Engineer: Which surface of the target does the binder cover? The target is an HU family DNA-binding protein from bacteria, and the binder is a 90-residue minibinder.
Target sequence: MQKTDLIKQVAKAAEMSQADAAKAVNALIEVVTEALKNGEKVTITGFGTFEVRESAARTGTNPRTKEKITIAARKRPTFSPGSQLRDAVSGKSE
Starting binder sequence: SEEMRRYRIKLLVANILLTVASVILNAVKKGKRKLSRDELRALKRSIRTAIRRARELARKLRNGSPRERKIGRGAARAAAALERVLEELS

The predicted pose of the binder on its target:
Amino acid sequence: MQKTDLIKQVAKAAEMSQADAAKAVNALIEVVTEALKNGEKVTITGFGTFEVRESAARTGTNPRTKEKITIAARKRPTFSPGSQLRDAVSGKSE
Amino acid sequence: SEEMRRYRIKLLVANILLTVASVILNAVKKGKRKLSRDELRALKRSIRTAIRRARELARKLRNGSPRERKIGRGAARAAAALERVLEELS
């Protein structure tokens, strides 16, 4: 499913225009992206939470050269599903 | 049922729009984002539309089954929260 199809399905399911659905989908992506850039979490009730998880910097070894290298700290955007989404996927909801 | 699925999706869309509006409001209040006049008008318009739809859903489901009433109460809460966001933007 690509973004255009997602927008059409949202519009159909929520009984809204495709233009309004596109605005909502685009706004969600932009808002989540910007919030995560600032280290903030975004929770959507009934769905889940977007957040950034960090790994600390550490020392590694270049397998080709055997030289010590620094593996930089990294920030990874993650999605943590809420109970309603988890239950729907497992088949426990209606 | 397909009807219950549509109600749940409408509530989810209301909660998505509430989340979007709340994040924007908080960013503006913290000085991390500045909205142009056109952006503010568009945001307020989107919030008002979301409030109207959420209130309509709440009204429709007020006297339904226990599951429908739960969705209706969620829609009423989303509408109230959206109203507070709109007020703070005004």

Analyst: It covers a groove-like stretch of helices and the strand beside them. The target's Ala13, Ala14, Ala24, Ala27, Leu28 and Val31 give a greasy strip of mostly small side chains. Charged residues surround it: Glu15, Asp20, Lys23, Glu34 and Glu40. Thr43, Ile44, Thr45 and Phe47 add a strand and loop edge. The binder has three helices, and its helix 1 makes most of the starting contacts. Structures and outcomes alike are computed: each binding call is a prediction read from a modelled interface, not a measurement.

Engineer: Start in helix 1. Does Val23Tyr weaken binding?

Analyst: No, it is predicted to strengthen it by a large margin, and this variant becomes the best design so far. Binder Val23 rests only against the target's Val31, while Tyr23 also reaches Glu34 and Ala35. Some contacts disappear elsewhere: binder Ile24 leaves Val31, Lys30 loses its salt bridge with Glu40, and Arg53 leaves Met16. Probably the larger aromatic ring, with its polar hydroxyl, suits a patch that is part greasy and part charged.

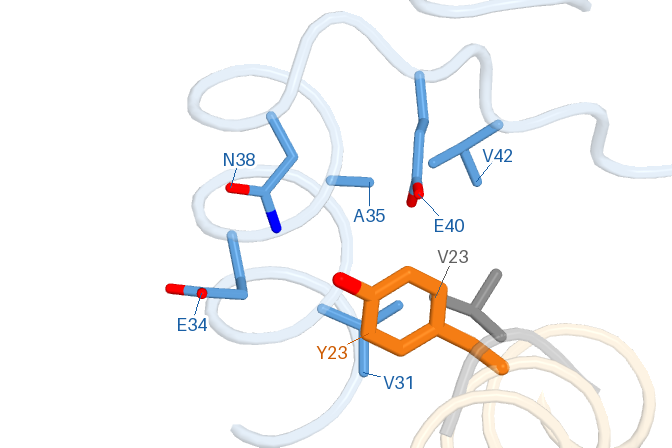
Close-up of Val23Tyr, with the old side chain in gray, the new one in orange and target residues including Val31, Glu34 and Ala35 in blue. These views use one predicted model apiece and draw its polar contacts as dashes; a bond that most other predictions lack is treated as absent in the text.

Engineer: Next, a loop position. Tell me plainly whether Lys32Arg helps or harms the binder's binding.

Analyst: Neither, really; the prediction is about level, so the best design so far keeps Lys32. The lysine has no steady target contact, whereas Arg32 forms a salt bridge with the target's Glu40. Both side chains are positively charged, so the swap may change little in practice.

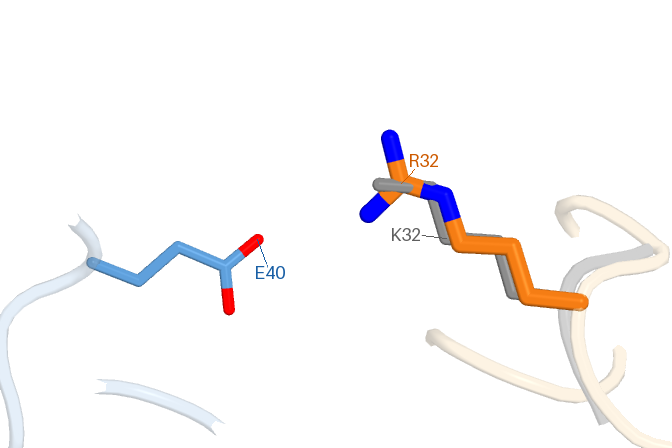
Close-up of Lys32Arg beside the target's Glu40.

Engineer: Back in helix 1, is binding gained or reduced with Leu12Ala?

Analyst: Reduced, and by a lot, according to the model, so Leu12 stays. It only grazes the target's Ile44, Thr45 and Phe47, but Ala12 has no steady contact at all. Nearby, binder Asn15 also loses its hydrogen bond to the backbone of Thr45 and its packing there. The small alanine probably leaves a greasy spot unfilled.

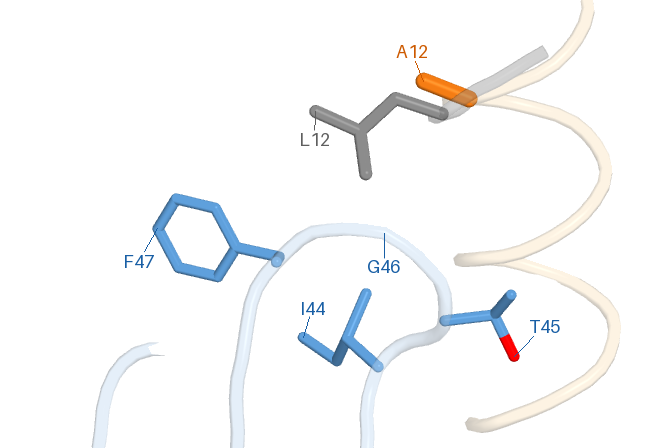
Close-up of Leu12Ala near the target's Ile44, Thr45, Gly46 and Phe47.

Engineer: Position 23 now holds tyrosine. Would Tyr23Phe be a gain or a loss for binding to the target?

Analyst: A loss, by prediction, so the tyrosine stays. Phe23 still lies against the target's Val31, Glu34 and Ala35, just as Tyr23 does, so the listed contacts don't separate the two. What phenylalanine lacks is the hydroxyl, and that polar group may be worth having next to a charged residue such as Glu34.

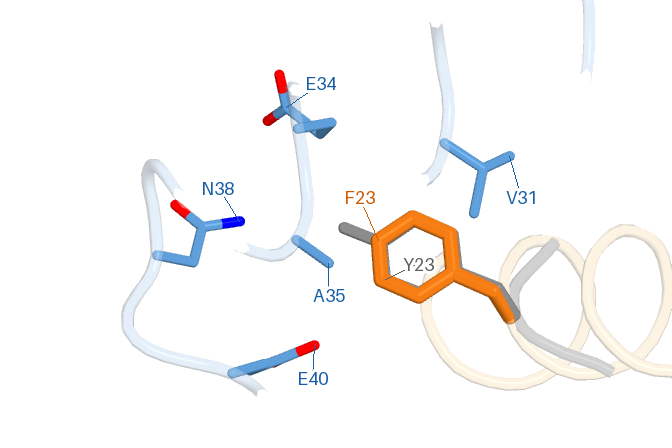
Close-up of Tyr23Phe with target residues including Val31, Glu34 and Ala35.

Engineer: If we make Lys10His, also in helix 1, do we lose affinity?

Analyst: Yes, predicted affinity falls sharply, and Lys10 is kept. The lysine lies along the target's Ala14 and Glu15 and forms a salt bridge with Glu15. His10 makes no steady contact, and binder Tyr23 loses its touch on Glu34. Histidine is shorter and mostly uncharged at neutral pH, so it is likely a poor partner for Glu15.

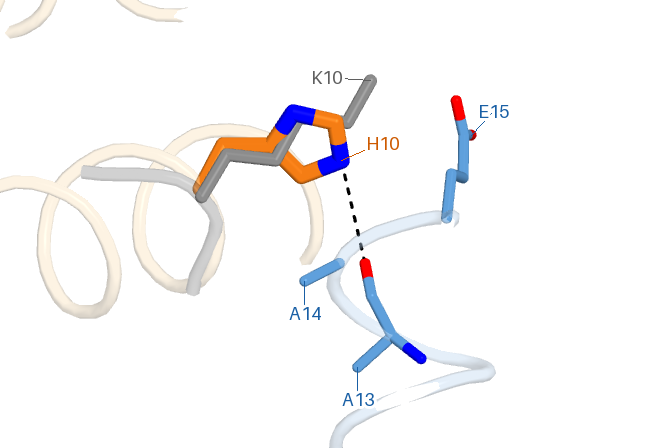
Close-up of Lys10His beside the target's Ala13, Ala14 and Glu15.

Engineer: One position earlier, does Ile9Leu weaken binding?

Analyst: Yes, it does, with a large predicted drop, so the best design so far keeps Ile9. The contacts don't explain it. Leu9 still rests on the target's Ala13, as Ile9 does, and two contacts even appear elsewhere: binder Val13 with Ala14, and Arg53 with Met16.

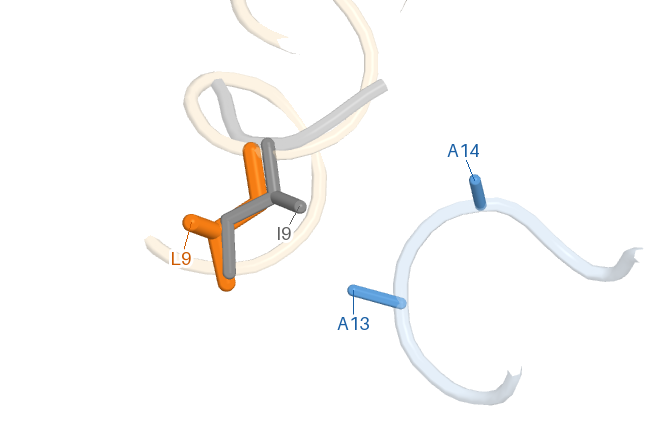
Close-up of Ile9Leu near the target's Ala13 and Ala14.

Engineer: Over to helix 2. Tell me plainly whether Arg55Asn helps or harms the binder's binding.

Analyst: Neither one, as far as the model can tell, and Arg55 stays. Neither the arginine nor the asparagine has a steady target contact, so a change here likely has little to act on.

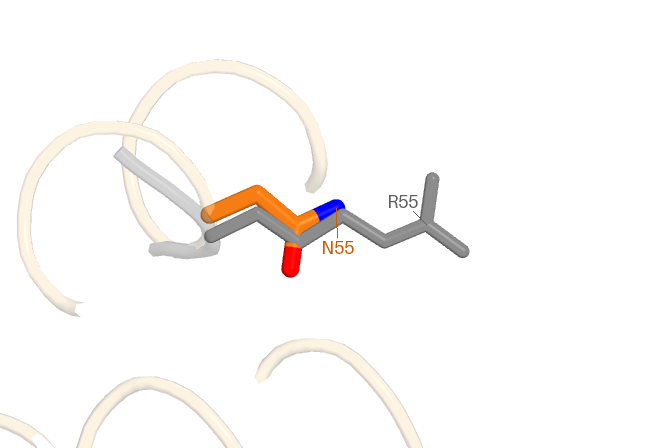
Close-up of Arg55Asn, with no target residue near enough to be drawn.

Engineer: Also in helix 2, is binding gained or reduced with Ser46Asp?

Analyst: Gained, on the prediction, and this variant is the new best design so far. Ser46 makes no steady contact with the target, while Asp46 forms a salt bridge with the target's Lys23. Putting a negative charge opposite a lysine is the likely reason.

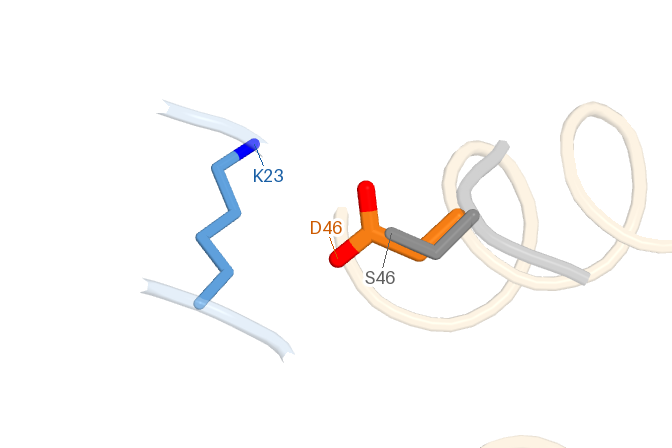
Close-up of Ser46Asp beside the target's Lys23.

Engineer: In helix 1 again, would Thr19Gln be a gain or a loss for binding to the target?

Analyst: A loss, and a large one in the predictions, so Thr19 stays. Both side chains hydrogen-bond to the backbone of the target's Thr43, and Gln19 lies against that residue too. But binder Val13 loses Met16, and Asn15 loses both its hydrogen bond to the backbone of Thr45 and its packing there. The longer glutamine may disturb its neighbours.

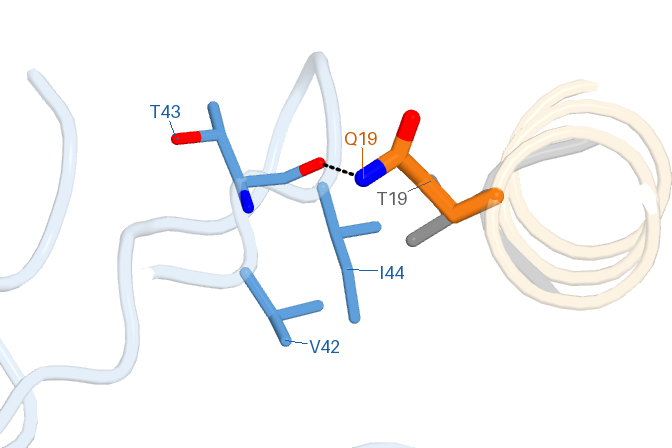
Close-up of Thr19Gln near the target's Val42, Thr43 and Ile44.

Engineer: At the start of helix 1, if we make Glu2Asp, do we lose affinity?

Analyst: No, predicted affinity is kept, without improving, so Glu2 remains. Neither residue has a steady contact with the target, and the negative charge is the same, so there is little reason to expect a shift.

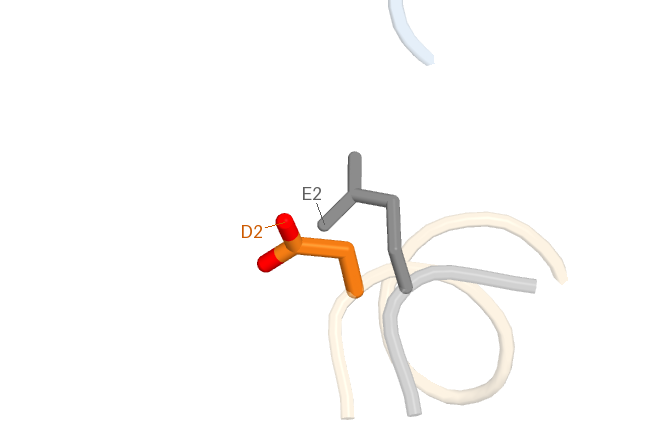
Close-up of Glu2Asp, with no target residue close enough to show.

Engineer: Right beside it, does Glu3Ala weaken binding?

Analyst: No, binding looks unaffected in the model, and the best design so far keeps Glu3. This mutation does remove a charge, but neither Glu3 nor Ala3 steadily touches the target, which probably explains the indifference.

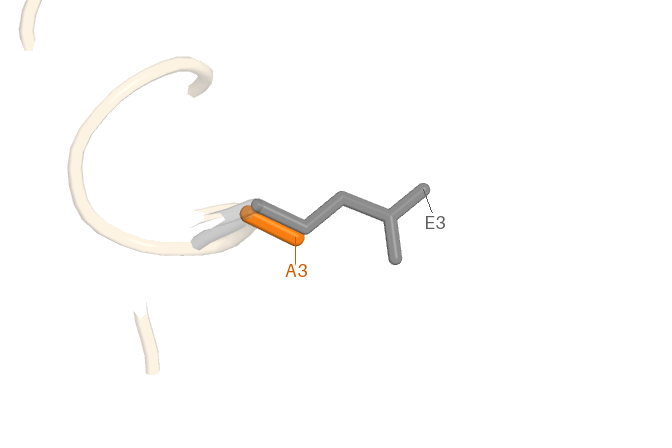
Close-up of Glu3Ala, with no target residue within drawing range.

Engineer: Now three mutations together in helix 1. Tell me plainly whether Arg6Glu/Val13Phe/Leu17Met helps or harms the binder's binding.

Analyst: Harms, with a large predicted loss, so none of the three is carried forward. Arg6 grazes the target's Ala13 and Glu15, but Glu6 puts a like charge near Glu15, a plausible source of repulsion. Phe13 touches Val10, Met16 and Ala24, where Val13 touches only Met16. Met17 merely brushes Ala24, which Leu17 covers, and binder Asn15 loses its hydrogen bond to the backbone of Thr45. The variant can't say which mutation does the damage.

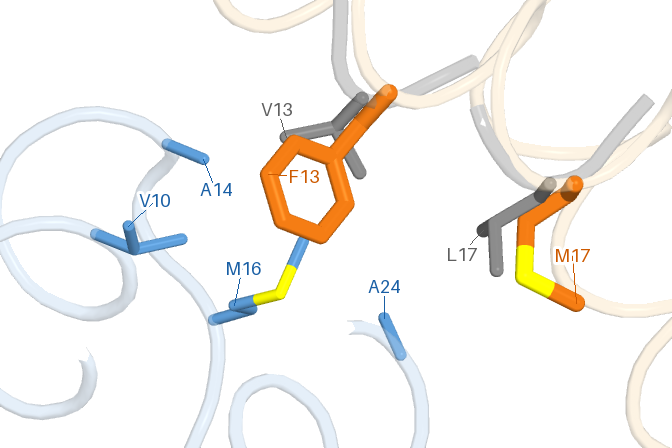
Close-up of Val13Phe and Leu17Met near the target's Val10, Ala14, Met16 and Ala24.

Engineer: Return to position 10. Is binding gained or reduced with Lys10Leu?

Analyst: Reduced, heavily, by the model's reckoning, and Lys10 stays again. The lysine has its packing on the target's Ala14 and Glu15 and its salt bridge with Glu15. The model can't place Leu10 reliably, so its contacts can't be read. Leucine carries no charge to pair with Glu15, which is the likely weakness.

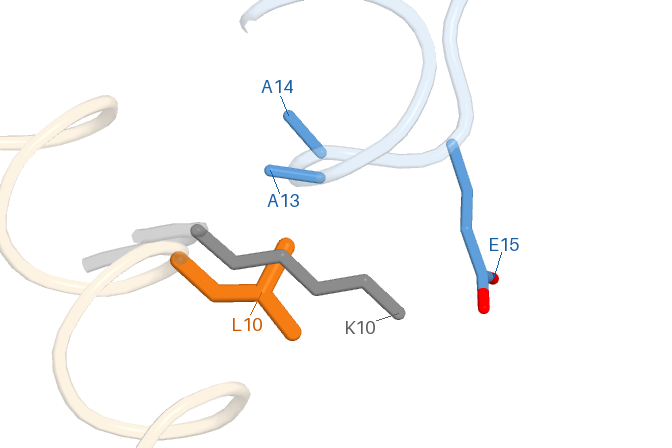
Close-up of Lys10Leu beside the target's Ala13, Ala14 and Glu15.

Engineer: And in helix 3, would Val85Thr be a gain or a loss for binding to the target?

Analyst: Neither one; the predicted binding is about the same, and Val85 stays. The valine and the threonine both lack a steady target contact, so this similar-sized swap probably goes unnoticed at the interface.

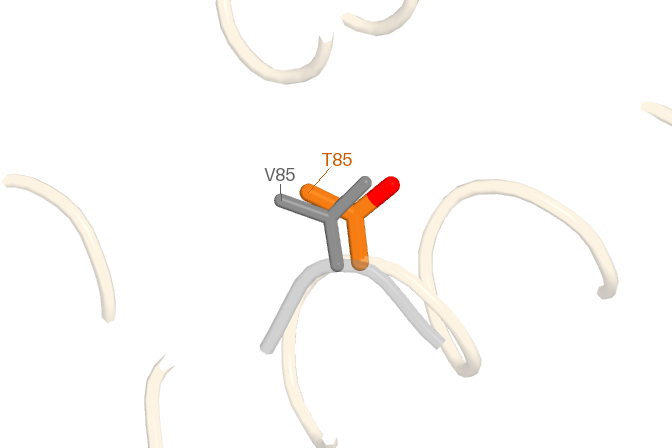
Close-up of Val85Thr, with no target residue near enough to appear.

Engineer: Another helix 1 combination. If we make Lys10Glu/Asn15Gln/Ile16Met, do we lose affinity?

Analyst: Yes, affinity is predicted to fall a long way, and all three are dropped. Before the change, Lys10 pairs with the target's Glu15, Asn15 hydrogen-bonds to the backbone of Thr45, and Ile16 sits against Leu28 and Ile44. None of the replacements has a dependable modelled position. Glu10 would set negative against negative at Glu15, a likely problem, but the loss can't be divided among the three.

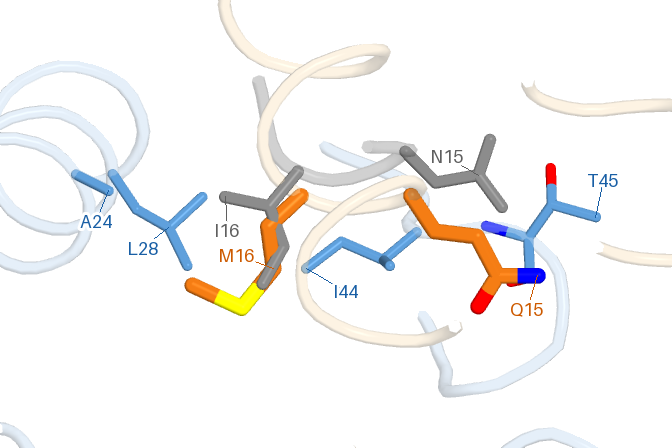
Close-up of Asn15Gln and Ile16Met near the target's Ala24, Leu28, Ile44 and Thr45.

Engineer: Does Arg6Gln/Val13Ala/Asn15Gly weaken binding?

Analyst: Yes, it does, by a large predicted margin, so the best design so far is unchanged. Arg6 grazes the target's Ala13 and Glu15, Val13 rests on Met16, and Asn15 bonds to the backbone of Thr45. The new side chains can't be placed with confidence. All three are smaller or less charged, so lost contact is a fair guess, with no way to rank their shares.

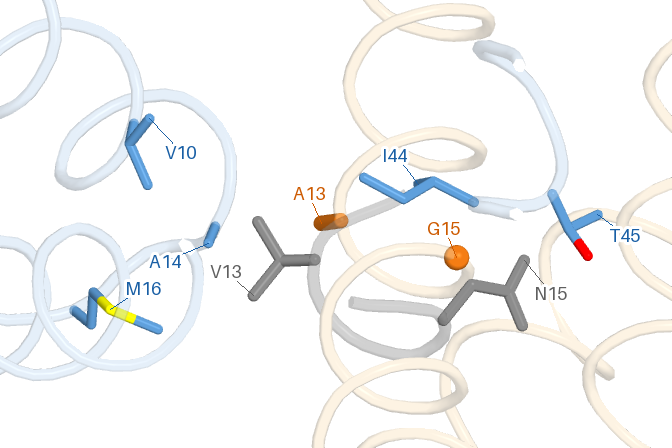
Close-up of Val13Ala and Asn15Gly near target residues including Met16, Ile44 and Thr45.

Engineer: Tell me plainly whether Arg8Glu/Leu17Glu/Lys32Arg helps or harms the binder's binding.

Analyst: Helps, the model predicts, and this variant becomes the best design so far. Arg32 forms a salt bridge with the target's Glu40, which Lys32 does not. Position 8 has no steady contact before or after. Glu17 gives up Leu17's packing on Ala24 and only skims Met16, while binder Val20 gains Leu28. Lys32Arg alone is about neutral in an earlier background, so the contacts leave the source of the gain open.

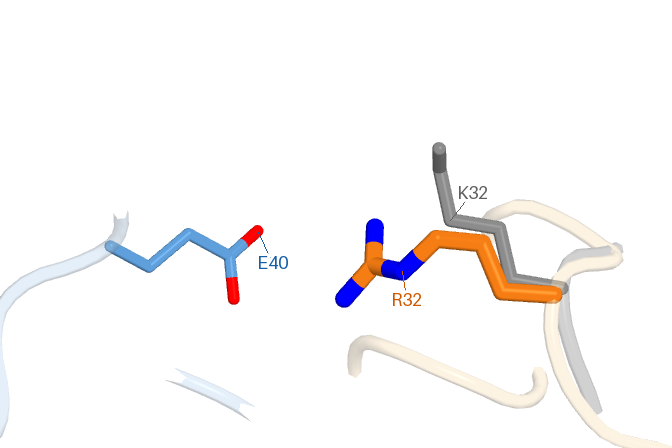
Close-up of Lys32Arg beside the target's Glu40.

Engineer: Which design finishes on top?

Analyst: That last variant is the overall best, predicted to bind far better than the start. It carries Val23Tyr, Ser46Asp, Arg8Glu, Leu17Glu and Lys32Arg, and its interface is modelled with confidence.
Final binder sequence: SEEMRRYEIKLLVANIELTVASYILNAVKKGRRKLSRDELRALKRDIRTAIRRARELARKLRNGSPRERKIGRGAARAAAALERVLEELS

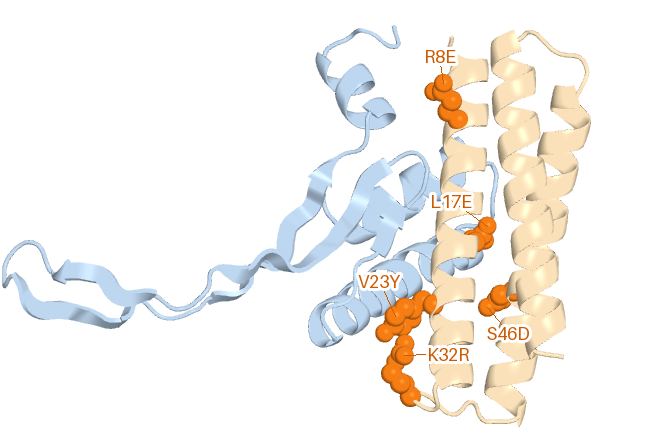
The whole final complex, with the target in pale blue, the binder in pale orange and the side chains that differ from the start as orange spheres.

Engineer: So what does this target want from a binder?

Analyst: The predictions favor a helix 1 that matches greasy to greasy and charge to opposite charge. Binder Ile9, Leu12, Ile16 and Val20 meet the target's greasy strip and Phe47. Ile9 is preferred to leucine and Leu12 to alanine; Ile16 is tested only in a combination. Position 10 wants lysine facing Glu15, since histidine and leucine each cost a lot. Thr19 is favored over the longer glutamine, and position 23 wants tyrosine over valine or phenylalanine.

Around the rim, Asp46 suits Lys23, and Arg32 can pair with Glu40, though that swap alone adds nothing clear. Keeping Arg6, Val13 and Asn15 looks prudent, but their changes are tried only in groups. The gain that arrives with Glu8 and Glu17 is likewise shared.

What to avoid is losing the positive charge at position 10, shrinking Leu12, or adding length at position 19. Negative charge near the target's Glu15 is also suspect, though seen only in combinations. The swaps tried at positions 2, 3, 55 and 85, away from the target, change little.